The site posed a mixed chemical problem: nonpolar side chains such as Phe8, Val74 and Phe76 had to be covered, while charged Lys18 and the exposed backbone around Thr19 offered polar partners. The target was the molybdopterin synthase sulfur carrier subunit from Planctomycetaceae, and the binder was an antibody Fv. All structures and binding outcomes here were predicted computationally, and none was measured.

Target sequence: MKVHLTLFAAAQELAGAKTIELDFEQEQINLHELRSALTEKFPAMSALAPHLLFAAGTDYLPPESIITDGDQLVCFPPVSGG

Starting design: VH: EVKLHQSGAELVNPGASVKISCKAPGYTFTLNLIEWVKQRPGHGLEWIGEILEFVGLTNYNEKFKDKATFTADTSSNTAYMQLSSLTSDDSAVYYCAKFDSAYWGQGTTVTVSS VL: DIELTQSPSSMYASLGERVTITCKASQDVGGFLNWFQQKPGKSPKTLIYHAKKLQDGVPSRFSGSGSGQDYSLIISSLEFEDMGIYYCLQDYRTPDTFGGGTKLELK

Folding the sequences together gives this model.
Amino acid sequence: MKVHLTLFAAAQELAGAKTIELDFEQEQINLHELRSALTEKFPAMSALAPHLLFAAGTDYLPPESIITDGDQLVCFPPVSGG
Amino acid sequence: EVKLHQSGAELVNPGASVKISCKAPGYTFTLNLIEWVKQRPGHGLEWIGEILEFVGLTNYNEKFKDKATFTADTSSNTAYMQLSSLTSDDSAVYYCAKFDSAYWGQGTTVTVSS
Amino acid sequence: DIELTQSPSSMYASLGERVTITCKASQDVGGFLNWFQQKPGKSPKTLIYHAKKLQDGVPSRFSGSGSGQDYSLIISSLEFEDMGIYYCLQDYRTPDTFGGGTKLELK
């Protein structure tokens, strides 16, 4: 299956791209698997990946979220108001 | 038909500022990634930048970072682009869009008087 | 910035003809290439996203192909309402960039 991410801030910088596609053999994955795939594809994200926030359409994805083929997500680090 | 609604046409003097609004009907919340695009006759389409409404993160085309400022009001699901220090080169149609949903605003014509 | 070069810049075609418009990127854009149609006085309309995916409500005579740096928009059988200007866009790397456009006119 395929997952599309639009990356912001440090996540974009460390990936060297604004948008990325991740491929998985499974039909569905959770956020832990998504973070692991990001770290594998972009080793420079190792320190950032545990702190990344993910969202789709409505609000932040909770830790137990299931992600399936063709999902379009946004991904960004925690941001401060100032 | 039109999924994003933009504010009306602006006729303004050089040196002034304008603020264009872009409202997504039917949404009460969301992480809306709103794109802003400029179109002048003979110049095609230019990407100005984008804002992720919920969190306020922005990406600006460097060409426009001193011209355009993006803000958003998540309670009304409305994005804004302010254009400052207007010149005749800023006379254009400005669009907001959500590329991931194929929504485009109807466009806002800004005319800077000469 | 990633440059997108569209070819041709303009063309004439007959009803029922197969039309191909190309978009060449200065770098690999990873399939993050989109196609839009714009008719005079109207907002752009998304036709194809992620190189090959047809947007809901777009006629099946439109298709996209390509990967890497080389992408095409195909109209299998031209209809009268297909006249207008076609743009490609990459959103792989900031800043997003549009191609220069292809004007499609009826012969």

Numbering runs sequentially along each chain rather than by an antibody scheme. Antibody residues are labelled heavy-chain or light-chain; all others belong to the target.

## Mutant 1

The starting design received heavy-chain L57F and D100Q. In CDR-H2, heavy-chain Leu57 had rested on Phe8, Phe76 and Val79; in CDR-H3, heavy-chain Asp100 had only grazed Gln72. The pair was favored by the calculation and became the best design so far. The phenyl ring kept the leucine's partners and added Ala9 and Pro77, while the glutamine hydrogen-bonded to Thr6. Fuller nonpolar coverage, the new bond or both could have helped.

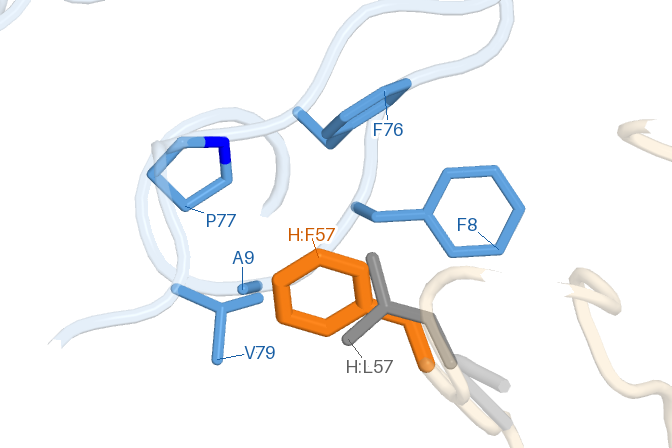
Heavy-chain L57F beside Phe8, Ala9, Phe76, Pro77 and Val79, with the old side chain gray, the new one orange and target residues blue. The close-ups each come from a single predicted structure, whose polar contacts are dashed; a bond that most other predictions lack is treated as absent in the text.

## Mutant 2

Heavy-chain E50D shortened an acid paired with Lys18, heavy-chain F57V replaced the ring against Phe8 and Phe76, and light-chain F32Q replaced a CDR-L1 ring lying on His4, Thr19, Ile20 and Glu21. The predicted effect was negative. The aspartate kept the salt bridge, but the valine reached only Phe8, and the glutamine, though hydrogen-bonded to Thr19, lost His4 and Glu21. Reduced packing probably outweighed the polar gains.

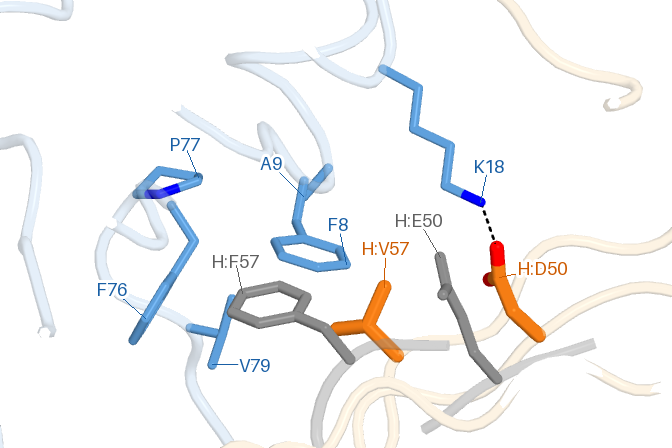
Heavy-chain F57V and E50D with Phe8, Lys18, Phe76 and neighbors.

## Mutant 3

Heavy-chain N32L and K98H changed residues that brushed Thr58. Light-chain Y92L changed a CDR-L3 residue that touched Ala17 and made backbone hydrogen bonds with Lys18 and Thr19. This was a much poorer predicted binder. Heavy-chain Leu32 packed against Thr58 and the backbone bonds survived, but the Ala17 contact and hydrogen bonds to Thr6 and Gln12 disappeared. These scattered losses implicated no single substitution.

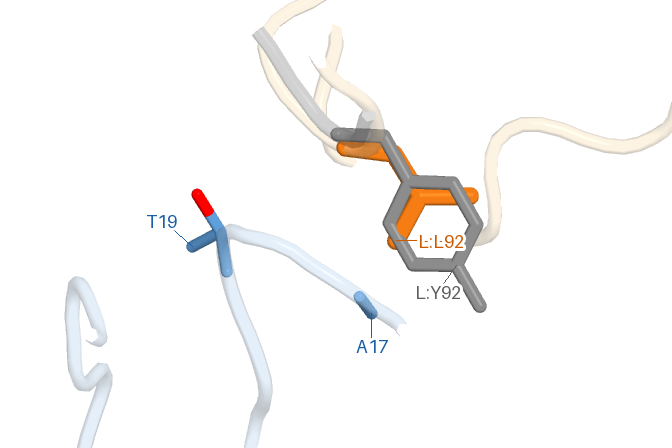
Light-chain Y92L with Ala17 and Thr19.

## Mutant 4

Heavy-chain F99D replaced a CDR-H3 residue with no persistent target contact. It was computed to be unfavorable. The aspartate made none either, so contacts offered no explanation; the ring may have supported the antibody's own structure.

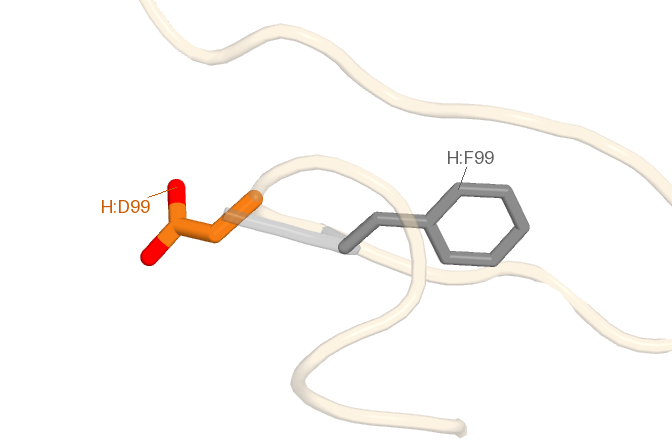
Heavy-chain F99D, with no target residue near enough to draw.

## Mutant 5

Heavy-chain E50K reversed the charge facing Lys18. It came with heavy-chain F54Y, whose original ring had touched Tyr60, and light-chain Y49F, at a framework position skimming Gln72. The calculation strongly disfavored the set and found no reliable binding arrangement. Repulsion between the lysines was a plausible, though unisolated, cause.

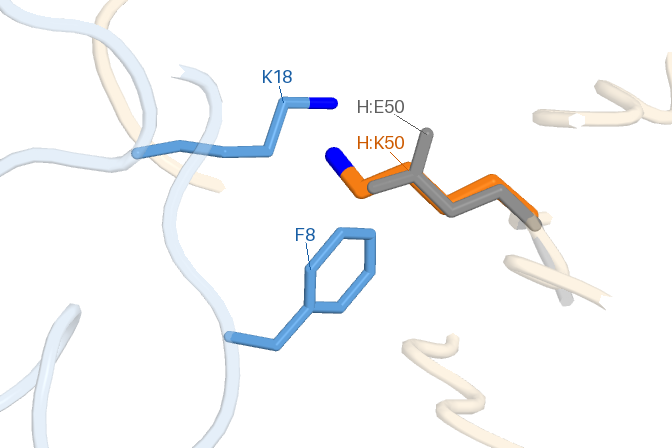
Heavy-chain E50K overlaid on the earlier design's pose, with Phe8 and Lys18.

## Mutant 6

Heavy-chain E50K was combined with heavy-chain L31F in CDR-H1, where leucine had lain along Thr58, Asp59 and Tyr60 and bonded to the Thr58 backbone. The predicted effect was strongly negative, and the complex could not be modelled with confidence. Suspicion fell on the charge reversal shared with mutant 5.

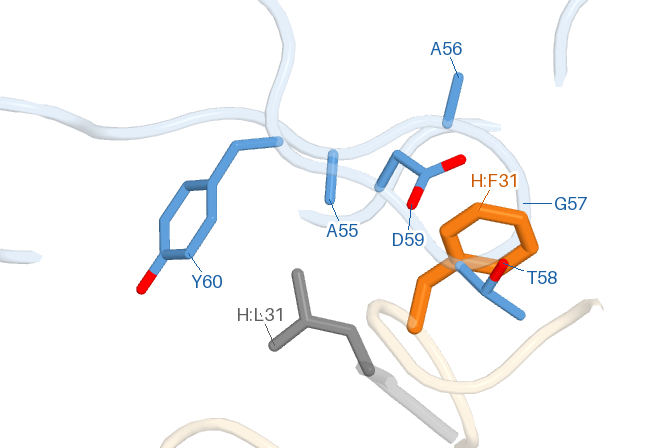
Heavy-chain L31F overlaid on the earlier design's pose, with the stretch from Ala55 to Tyr60.

## Mutant 7

Heavy-chain E50F, F57G and N59D replaced, respectively, the partner of Lys18, the ring over Phe8 and Phe76, and an amide hydrogen-bonded to Gln12. The combination was computed to be highly unfavorable, leaving the antibody's placement uncertain. Removing both a salt-bridging acid and a large nonpolar contact probably left CDR-H2 little to hold.

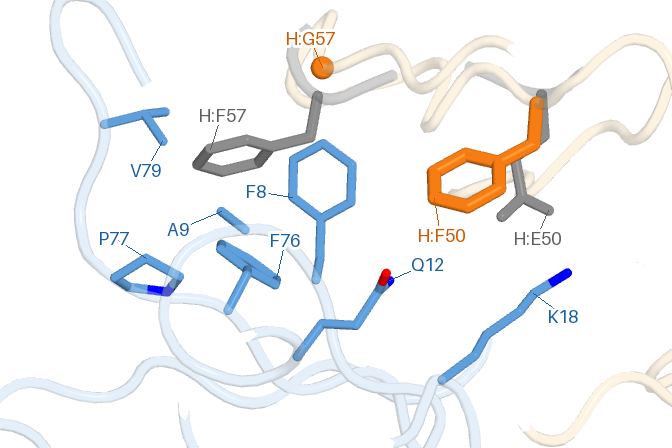
Heavy-chain F57G and E50F with Phe8, Gln12, Lys18, Phe76 and neighbors.

## Mutant 8

Heavy-chain F57Y added a hydroxyl to the ring contacting Phe8, Ala9, Phe76, Pro77 and Val79. A much poorer predicted binder resulted. The tyrosine retained only Phe8, the antibody shifted, and heavy-chain Leu31 lost Asp59, Tyr60 and its backbone bond. The nonpolar patch apparently could not accommodate the extra length or polarity.

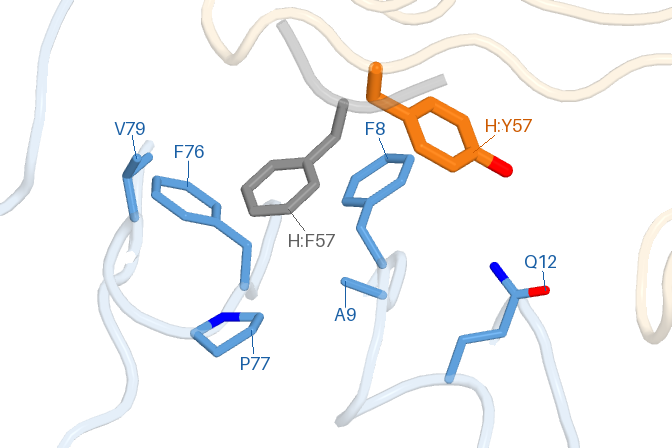
Heavy-chain F57Y with Phe8, Phe76, Pro77, Val79 and neighbors.

## Mutant 9

Heavy-chain L31F was made alone, replacing the leucine along Thr58, Asp59 and Tyr60. The calculation favored it, making it the best design so far. The ring kept those partners and added Ala55, Gly57 and Phe76, while the backbone bond moved from Thr58 to Gly57. Broader packing seemed to outweigh a lost hydrogen bond between heavy-chain Gln100 and Thr6. This further implicated heavy-chain E50K in mutant 6.

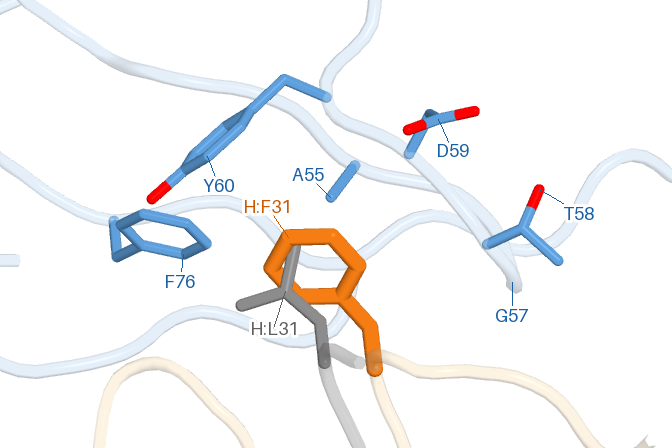
Heavy-chain L31F with Ala55, Gly57, Thr58, Asp59, Tyr60 and Phe76.

## Mutant 10

Heavy-chain F57S put a small polar residue in place of the ring spanning Phe8 to Val79. It was strongly disfavored by the calculation. Serine reached only Phe8, and heavy-chain Phe31 lost its bond to Gly57. Like valine, serine was probably too short to cover the patch.

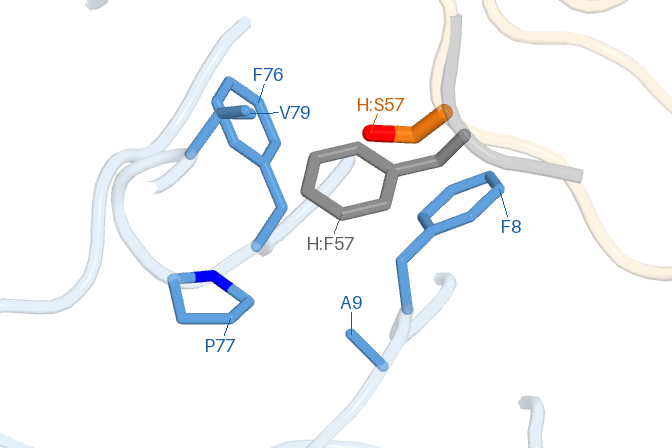
Heavy-chain F57S with Phe8, Ala9, Phe76, Pro77 and Val79.

## Mutant 11

Heavy-chain F31W enlarged the ring between Tyr60 and Phe76, heavy-chain E50Q neutralized the partner of Lys18, and heavy-chain Q100V replaced a residue resting on Gln72. The predicted effect was large and negative. Tryptophan kept the loop contacts but missed Phe76, glutamine touched Lys18 without a salt bridge, and valine scarcely reached Gln72. The lost charge pair fitted earlier results, although each substitution could have contributed.

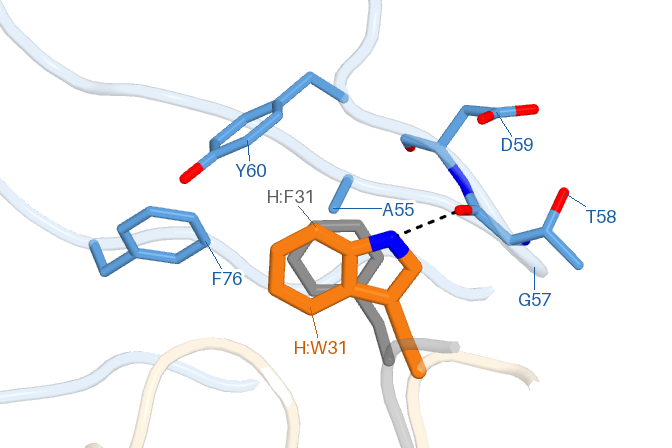
Heavy-chain F31W with Ala55, Thr58, Tyr60, Phe76 and neighbors.

## Mutant 12

Heavy-chain F29Y, at a position grazing Thr58, accompanied light-chain Y92L, where tyrosine touched Ala17 and paired with the Lys18 and Thr19 backbone. This was a poorer predicted binder. Both positions kept their contacts, and heavy-chain Gln100 regained its bond to Thr6, so the contacts left the decline unexplained.

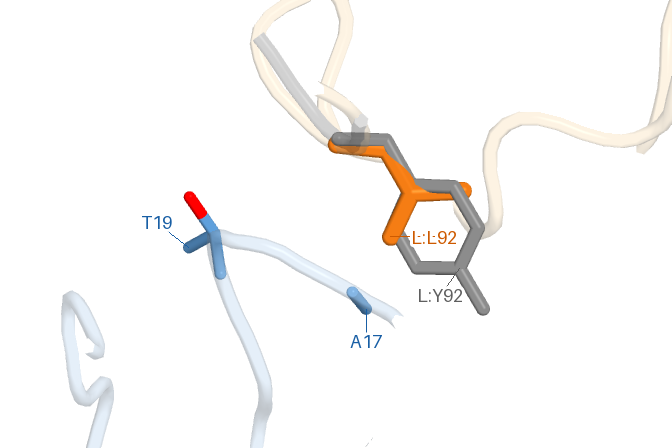
Light-chain Y92L beside Ala17 and Thr19.

## Mutant 13

Light-chain G30E changed a position without lasting target contact, and light-chain R93K replaced an arginine hydrogen-bonded to the Gly16 backbone. The pair was computed to be favorable and became the best design so far. The glutamate stayed clear of the target, while the lysine only brushed Gly16, Ala17 and Lys18. No new interaction accounted for the gain.

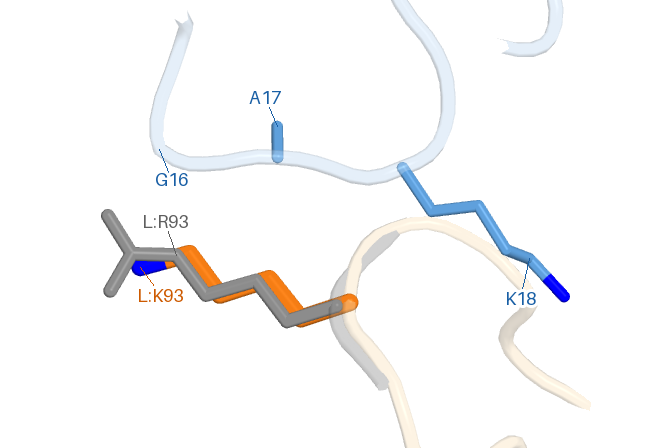
Light-chain R93K with Gly16, Ala17 and Lys18.

## Mutant 14

Heavy-chain T30G removed a side chain resting on Thr58. Light-chain D91H and Y92H changed residues bonded through the backbone to Thr19, the latter also contacting Ala17 and Lys18. The predicted effect was positive, and all were carried forward. The backbone bonds persisted, light-chain His92 added a hydrogen bond to the Thr19 backbone, and the glycine barely met Gly57 and Thr58. Heavy-chain Phe31 gained Val74, and light-chain Lys93 settled against Ala17. Closer seating may have helped, but no substitution was isolated.

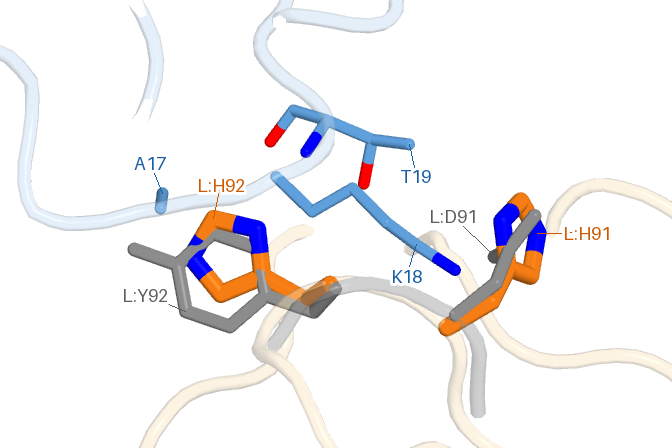
Light-chain Y92H and D91H with Ala17, Lys18 and Thr19.

## Mutant 15

Heavy-chain F29Y was made alone, at the ring that lightly touched Thr58. The predicted effect was essentially neutral, and the substitution was not kept. Tyrosine packed against Thr58 and light-chain His50 gained a hydrogen bond to Glu21, but heavy-chain Gln100 lost one to Gln72. This suggested that light-chain Y92L had caused the decline in mutant 12, although the backgrounds differed.

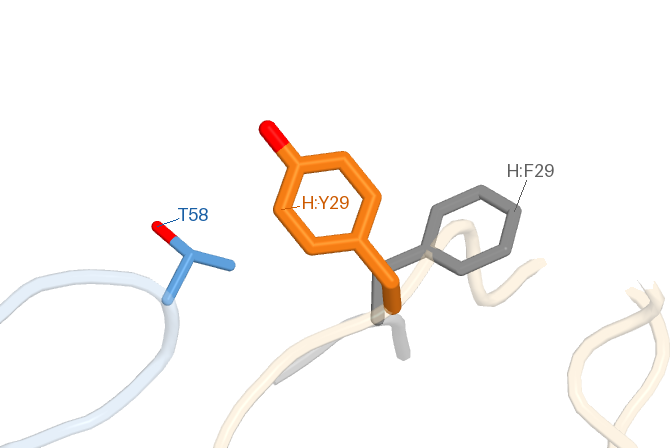
Heavy-chain F29Y with Thr58.

## What the predictions favored

Mutant 14 was the best overall, a far better predicted binder than the start, with a confidently modelled interface. It carried heavy-chain T30G, L31F, L57F and D100Q, and light-chain G30E, D91H, Y92H and R93K.

Final design: VH: EVKLHQSGAELVNPGASVKISCKAPGYTFGFNLIEWVKQRPGHGLEWIGEILEFVGFTNYNEKFKDKATFTADTSSNTAYMQLSSLTSDDSAVYYCAKFQSAYWGQGTTVTVSS VL: DIELTQSPSSMYASLGERVTITCKASQDVEGFLNWFQQKPGKSPKTLIYHAKKLQDGVPSRFSGSGSGQDYSLIISSLEFEDMGIYYCLQHHKTPDTFGGGTKLELK

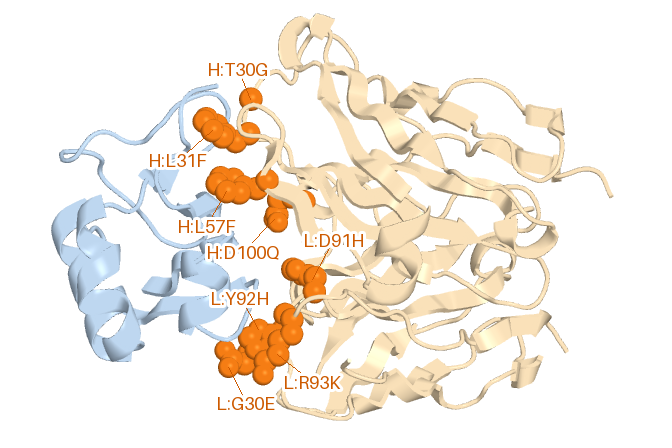
The final complex, with the target pale blue, the antibody pale orange and side chains that differ from the start as orange spheres.

The predictions favored phenylalanine at heavy-chain 57, covering Phe8, Ala9, Phe76 and Val79, and at heavy-chain 31, reaching from the Thr58 loop to Val74 and Phe76. Heavy-chain Leu33, Leu52 and Val55 completed this nonpolar core, while light-chain Phe32 covered His4 and Thr19 through Glu21.

Around the core, the favored designs met Lys18 with acids, heavy-chain Glu50 and light-chain Asp96. Light-chain 91 and 92 bonded to the backbone around Thr19, with histidines there in the best design. Polar heavy-chain Asn59 and light-chain Thr94 served Gln12, and heavy-chain Gln100 served Gln72.

The calculations argued against small residues or tyrosine at heavy-chain 57, and against aspartate at heavy-chain 99. On evidence from combined substitutions, they also discouraged leucine at light-chain 92 and any loss or reversal of the negative charge at heavy-chain 50.